Student: The target is a bacterial phosphoribosyltransferase domain-containing protein: MAKTFDEVMERFRSIAFEDEFDMIVAIANGGIVPAGIINQRLQKEIHLLKINLRDEYQHPKYDQPKLLAPIDFDFRDKRILLVDDRIKTGSTIKLAKELMQEARMIKTFAVNGNADYALFDEACFKFPWIV

The starting antibody Fv, numbered sequentially along each chain, is: VH: EVQLVQSGAEVKKPGASVKVSCKASGYDFTDYYIYWVRQAPGQGLEWIGEIDPEDGYTNFNEKFKSRATLTVDTSTSTAYLELSSLRSEDTAVYYCARDAVKLYWGQGTLVTVSS VL: DIQMTQSPSSLSASVGDRVTITCKASQNVEANLAWFQQKPGKAPKGLIYSVILLASGVPSRFSGSGSGTDFTLTISSLQPEDFATYYCQQSESNSLTFGQGTKVEIK

All structures and effects here come from computational predictions, not measurements.

What do VL S50K and A55T do?

Tutor: Predicted binding is sharply reduced. VL S50 and A55, in CDR-L2, only graze the target, the first at L67, P70, I71 and L99, the second at E102. The variant cannot be placed reliably, so contacts offer no explanation.

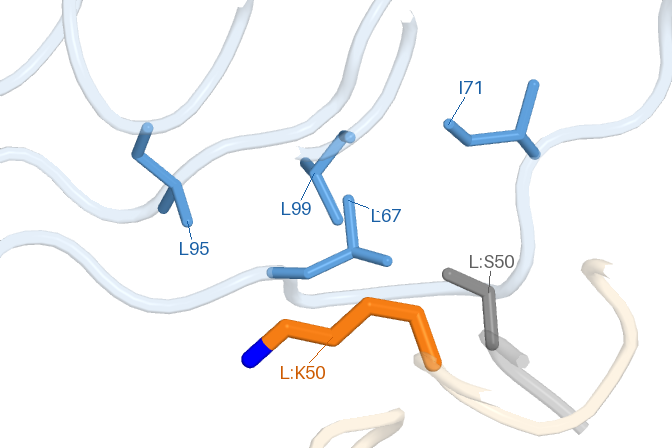
VL S50K near target L67, I71, L95 and L99, with the old side chain gray, the new orange and the target blue. Here and below, any dashes link polar atoms that lie close in one sampled model; the discussion ignores those that don't recur across predictions.

Student: What about VH Y32F and D99L with VL E30K and N32M?

Tutor: They are predicted to be very damaging, leaving no dependable model. VH D99 and VL N32 originally hydrogen-bond to target Q101 and the L67 backbone, respectively. Leucine and methionine are poor substitutes for those bonds, which may contribute.

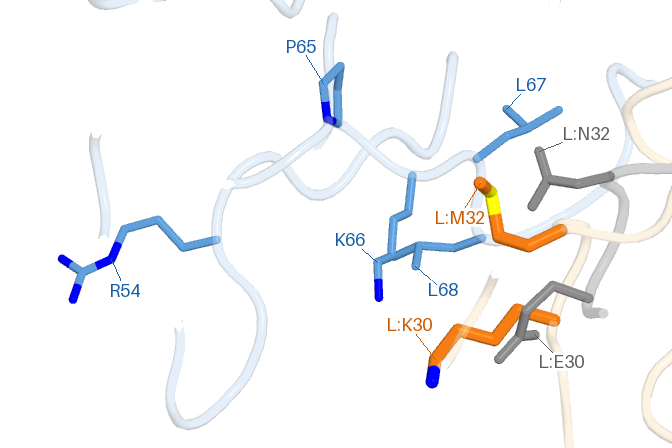
VL E30K and N32M near target K66, L67 and L68.

Student: And VL N32Q with E92Y?

Tutor: Predicted binding is essentially unchanged. Glutamine preserves the bond to target L67's backbone, and both new side chains pack against target K66. However, VL S91 loses its backbone bond to K66, perhaps offsetting that. We keep the starting design.

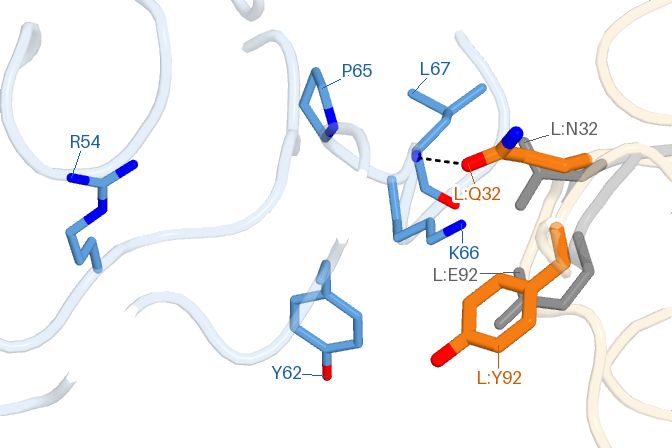
VL E92Y and N32Q near target K66 and L67.

Student: How do VH R98H and VL L53F fare?

Tutor: This variant is predicted to bind more weakly. Phenylalanine covers target I71 and F75 as leucine does, but the shorter histidine in CDR-H3 loses arginine's hydrogen bond to target Q101, a plausible cause.

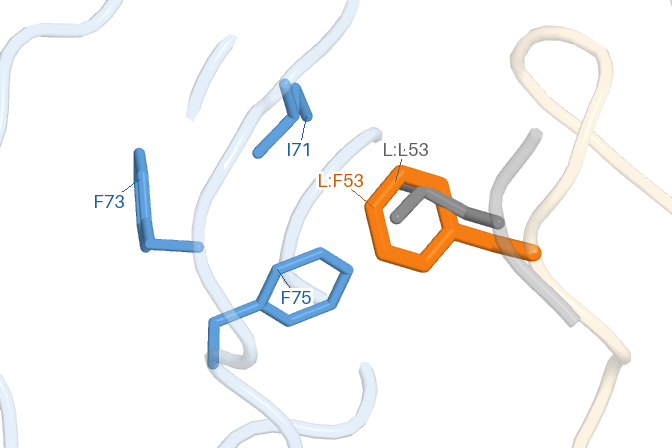
VL L53F near target I71, F73 and F75.

Student: What happens with VH T30E and VL S56H?

Tutor: They are predicted to be tolerated, without gain. VH position 30 still only brushes target K94. The histidine adds packing on target E102 and retains the backbone bond there, which needs no particular side chain.

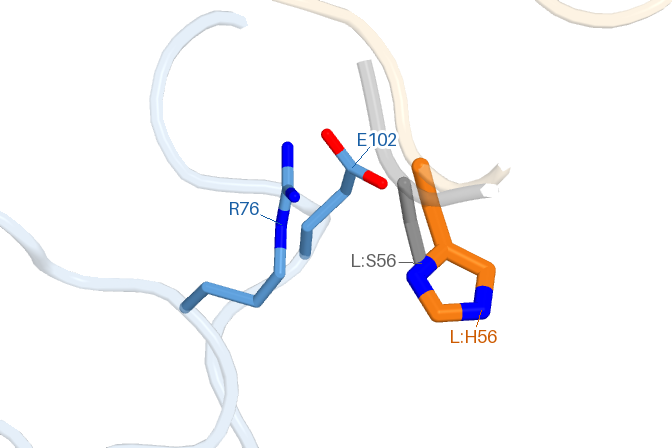
VL S56H near target R76 and E102.

Student: And VH Y33K with VL E92L?

Tutor: Predicted binding stays about level. VH position 33 trades packing on target K94 for a hydrogen bond to target Q64. The leucine keeps the backbone bond to target K66 and packs against it and target Y62. Neither substitution is kept.

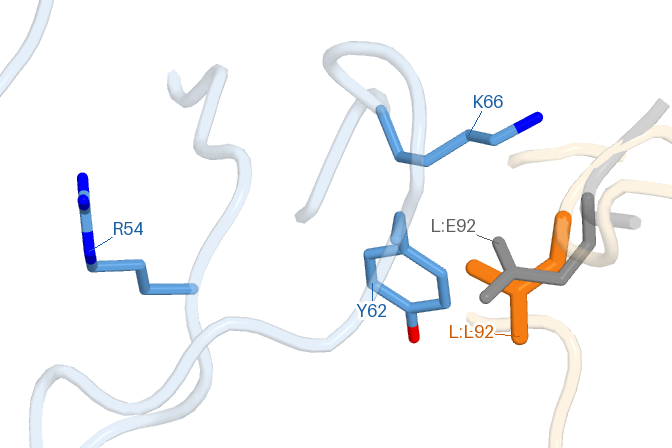
VL E92L near target R54, Y62 and K66.

Student: What about VH Y32F with VL S50L?

Tutor: The pair is predicted to destabilize the complex severely. VH Y32 normally rests on target E98, and leucine might seem suited to the hydrophobic target residues near VL S50. With no trustworthy placement, the cause stays unresolved.

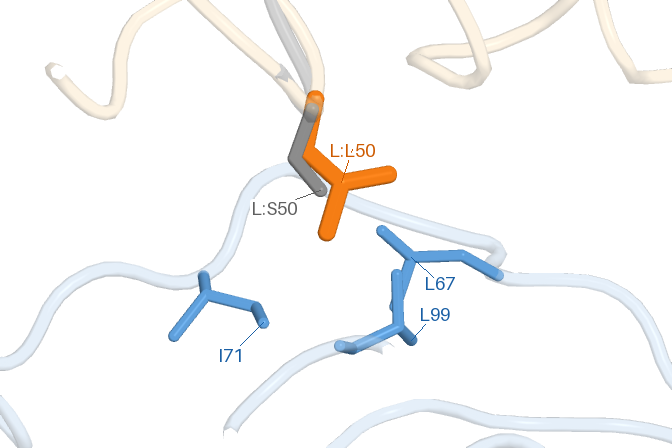
VL S50L laid onto the earlier design's pose, near target L67, I71 and L99.

Student: Suppose VH Y32F comes with just VH D99L?

Tutor: Predicted binding is again greatly reduced. Phenylalanine still packs on target E98. Leucine removes a like-charge pairing with E98, but gives up most contact there and the bond to target Q101, while VH L103 loses its packing. Aspartate's contacts seem to outweigh its repulsion.

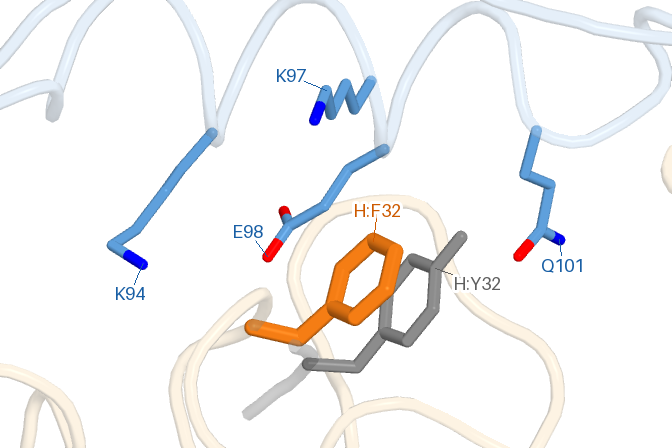
VH Y32F near target K94, E98 and Q101.

Student: What do VL E30R, N32I, Y49G and E92D do?

Tutor: They are predicted to be highly damaging, and no reliable complex emerges. Glycine cannot replace framework residue VL Y49's packing on target F75 or its bond to target E102, nor can isoleucine's side chain bond to target L67. Either loss could matter.

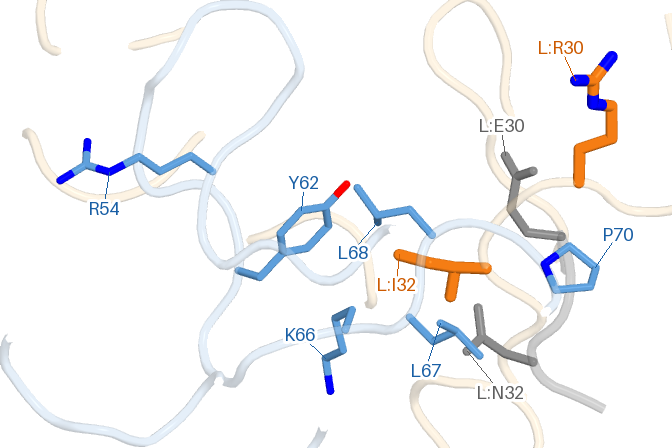
VL E30R and N32I near target K66, L67 and L68.

Student: And VH Y57R with VL Y49N, S50A and S91Y?

Tutor: Much weaker binding is predicted, with the placement uncertain. Originally, VH Y57 skims target Q64 and VL S91's backbone bonds to target K66. VL Y49's ring disappears again, but blame cannot be assigned among these substitutions.

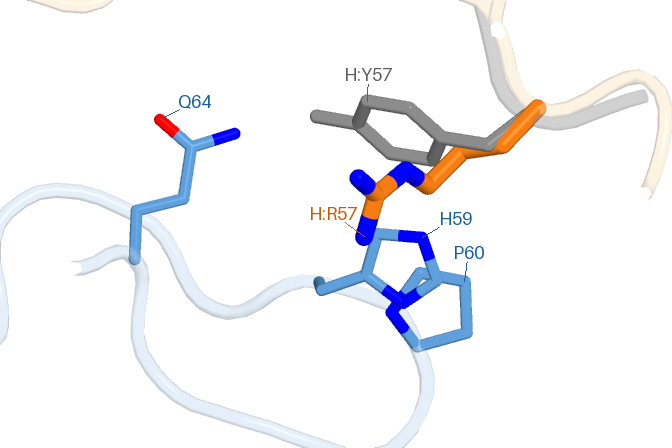
VH Y57R laid onto the earlier design's pose, near target H59, P60 and Q64.

Student: What about VL E30K with E92Y?

Tutor: Predicted binding is improved, making this the best design so far. In CDR-L1, lysine packs on target L68, which glutamate hardly reaches. In CDR-L3, tyrosine keeps the backbone bond to target K66 and lies against that residue. Added nonpolar contact may explain the gain, though neither substitution is tested alone.

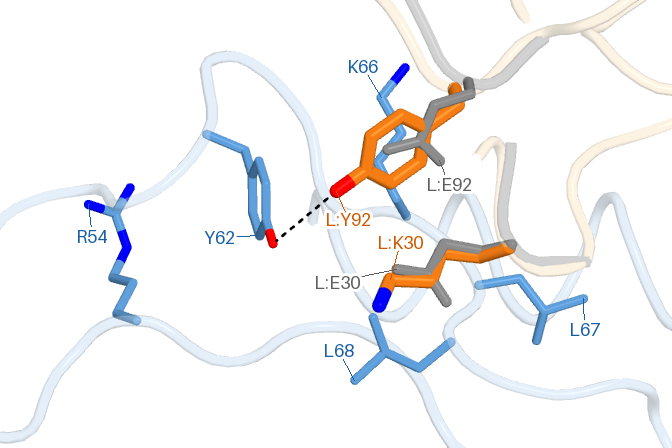
VL E92Y and E30K near target K66, L67 and L68.

Student: From there, what do VH Y104G and VL K30R, L53I and Y92D do?

Tutor: They are predicted to destabilize the complex markedly. Arginine and isoleucine preserve their predecessors' packing, but aspartate loses both the bond and the packing at target K66, despite its opposite charge. Glycine drops a faint contact with target Q101, and nearby VH V101 and L103 lose packing. These losses may add up.

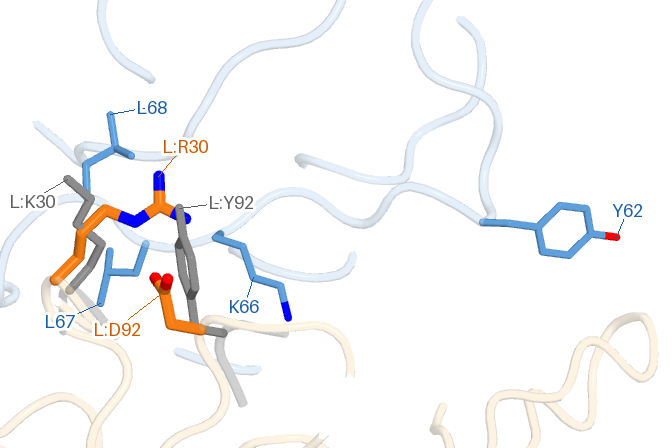
VL Y92D and K30R near target K66, L67 and L68.

Student: How about VL Y49K with L53A?

Tutor: This design is predicted to bind far more weakly. Lysine forms a salt bridge with target E102 and bonds to target L99's backbone, but alanine no longer reaches target I71 and F75. The new polar contacts apparently cannot compensate for lost hydrophobic cover.

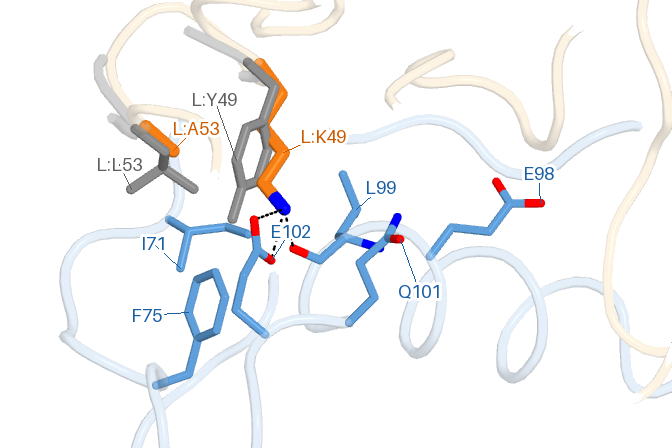
VL Y49K and L53A near target I71, F75, L99 and E102.

Student: And VH A100I and L103M with VL A55P and S56N?

Tutor: The set is predicted to be advantageous and becomes the best design so far. VH I100 gains a backbone bond to target E98, while the other three keep similar contacts around target E102. VL Y49 shifts from target F75 and E102 to pack on L99 and bond to its backbone. A closer fit against the target's helix may be responsible, but no substitution can be singled out.

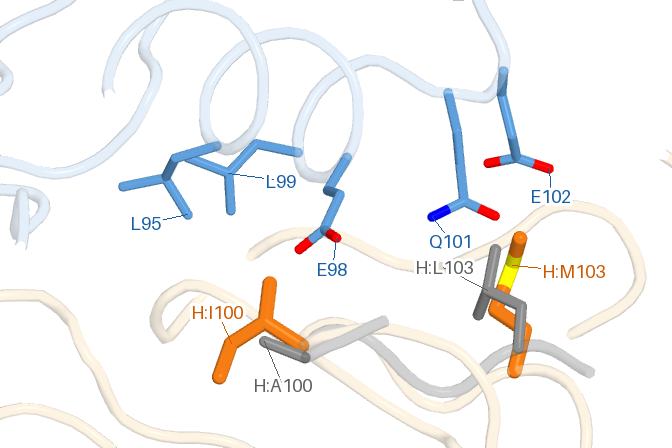
VH L103M and A100I near target E98, L99, Q101 and E102.

Student: What follows from VH Y104L with VL N28M, K30V and Y49I?

Tutor: Predicted binding is heavily reduced. Valine still packs on target L68, while the new leucine and methionine make no lasting contact. Isoleucine loses tyrosine's bond and most of its packing at target L99, making it the likeliest suspect.

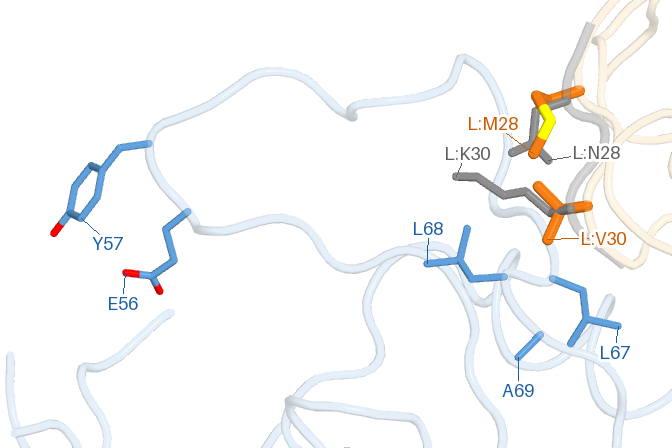
VL K30V and N28M near target L67, L68 and A69.

Student: What about VL L53R with N94R?

Tutor: Both are predicted to be tolerated, with little net change, and are not carried forward. VL R53 still packs on target I71 and F75, presumably through its long carbon chain, and adds bonds to the target backbone at I71 and F73. VL position 94 stays clear of the target.

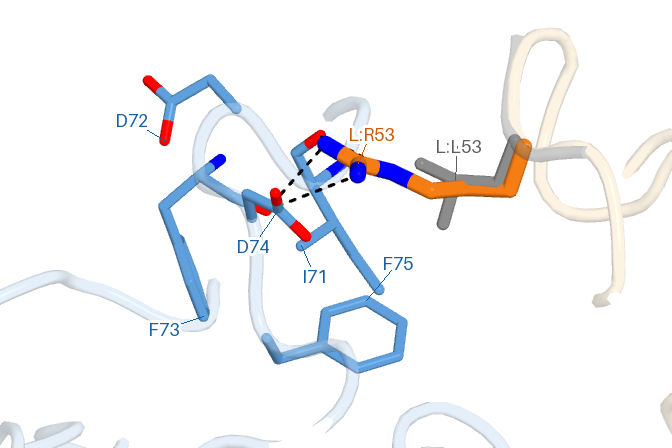
VL L53R near target I71, F73 and F75.

Student: And VH Y33D with VL K30Y?

Tutor: This pair is predicted to bind more tightly and is kept. In CDR-H1, aspartate replaces packing on target K94 with a salt bridge, though it sits near the like-charged target E98 and VH E54 loses its own bridge. Tyrosine maintains packing on target L68, and VH V101 regains target L99. The new charge pairing may help, but its share is uncertain.

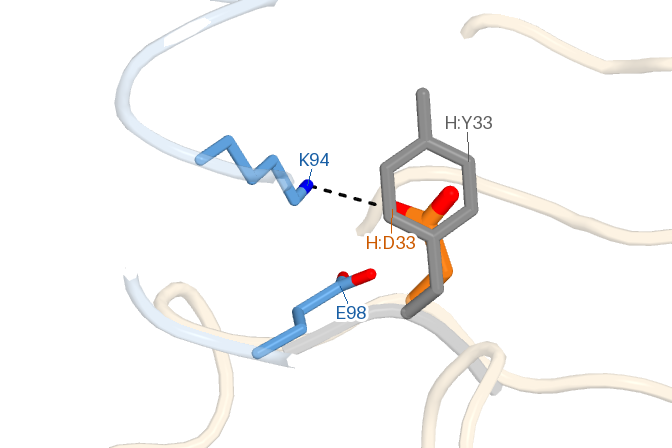
VH Y33D near target K94 and E98.

Student: Which design is best overall?

Tutor: That one, with predicted binding greatly improved over the start and a confidently modelled interface. It carries VH Y33D, A100I and L103M, and VL E30Y, A55P, S56N and E92Y: VH: EVQLVQSGAEVKKPGASVKVSCKASGYDFTDYDIYWVRQAPGQGLEWIGEIDPEDGYTNFNEKFKSRATLTVDTSTSTAYLELSSLRSEDTAVYYCARDIVKMYWGQGTLVTVSS VL: DIQMTQSPSSLSASVGDRVTITCKASQNVYANLAWFQQKPGKAPKGLIYSVILLPNGVPSRFSGSGSGTDFTLTISSLQPEDFATYYCQQSYSNSLTFGQGTKVEIK

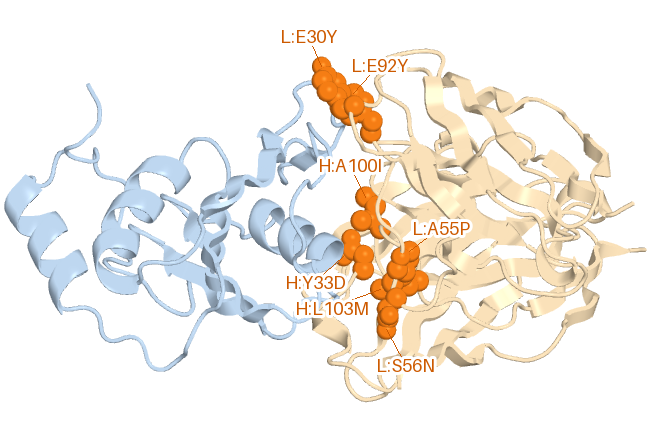
The final complex, target pale blue and binder pale orange, with side chains differing from the start as orange spheres.

Student: What does this target want from a binder?

Tutor: Along the target's helix, the predictions favor acidic VH D33 and D52 facing K94, hydrophobic VH I100 and V101 against E98 and L99, and VL Y49's ring on L99. Just beyond it, they favor VH R98 and D99 hydrogen-bonding to target Q101, with VH M103 packed alongside.

Across target K66 to F75, they favor tyrosines at VL 30 and 92, an amide at VL 32 bonding to L67's backbone, and enough side chain at VL 53 to cover I71 and F75.

They argue against replacing VL Y49 or S50, shrinking VL 53 to alanine, putting aspartate at VL 92, or giving up the bonds to target Q101, although every one of these warnings rests on combined substitutions.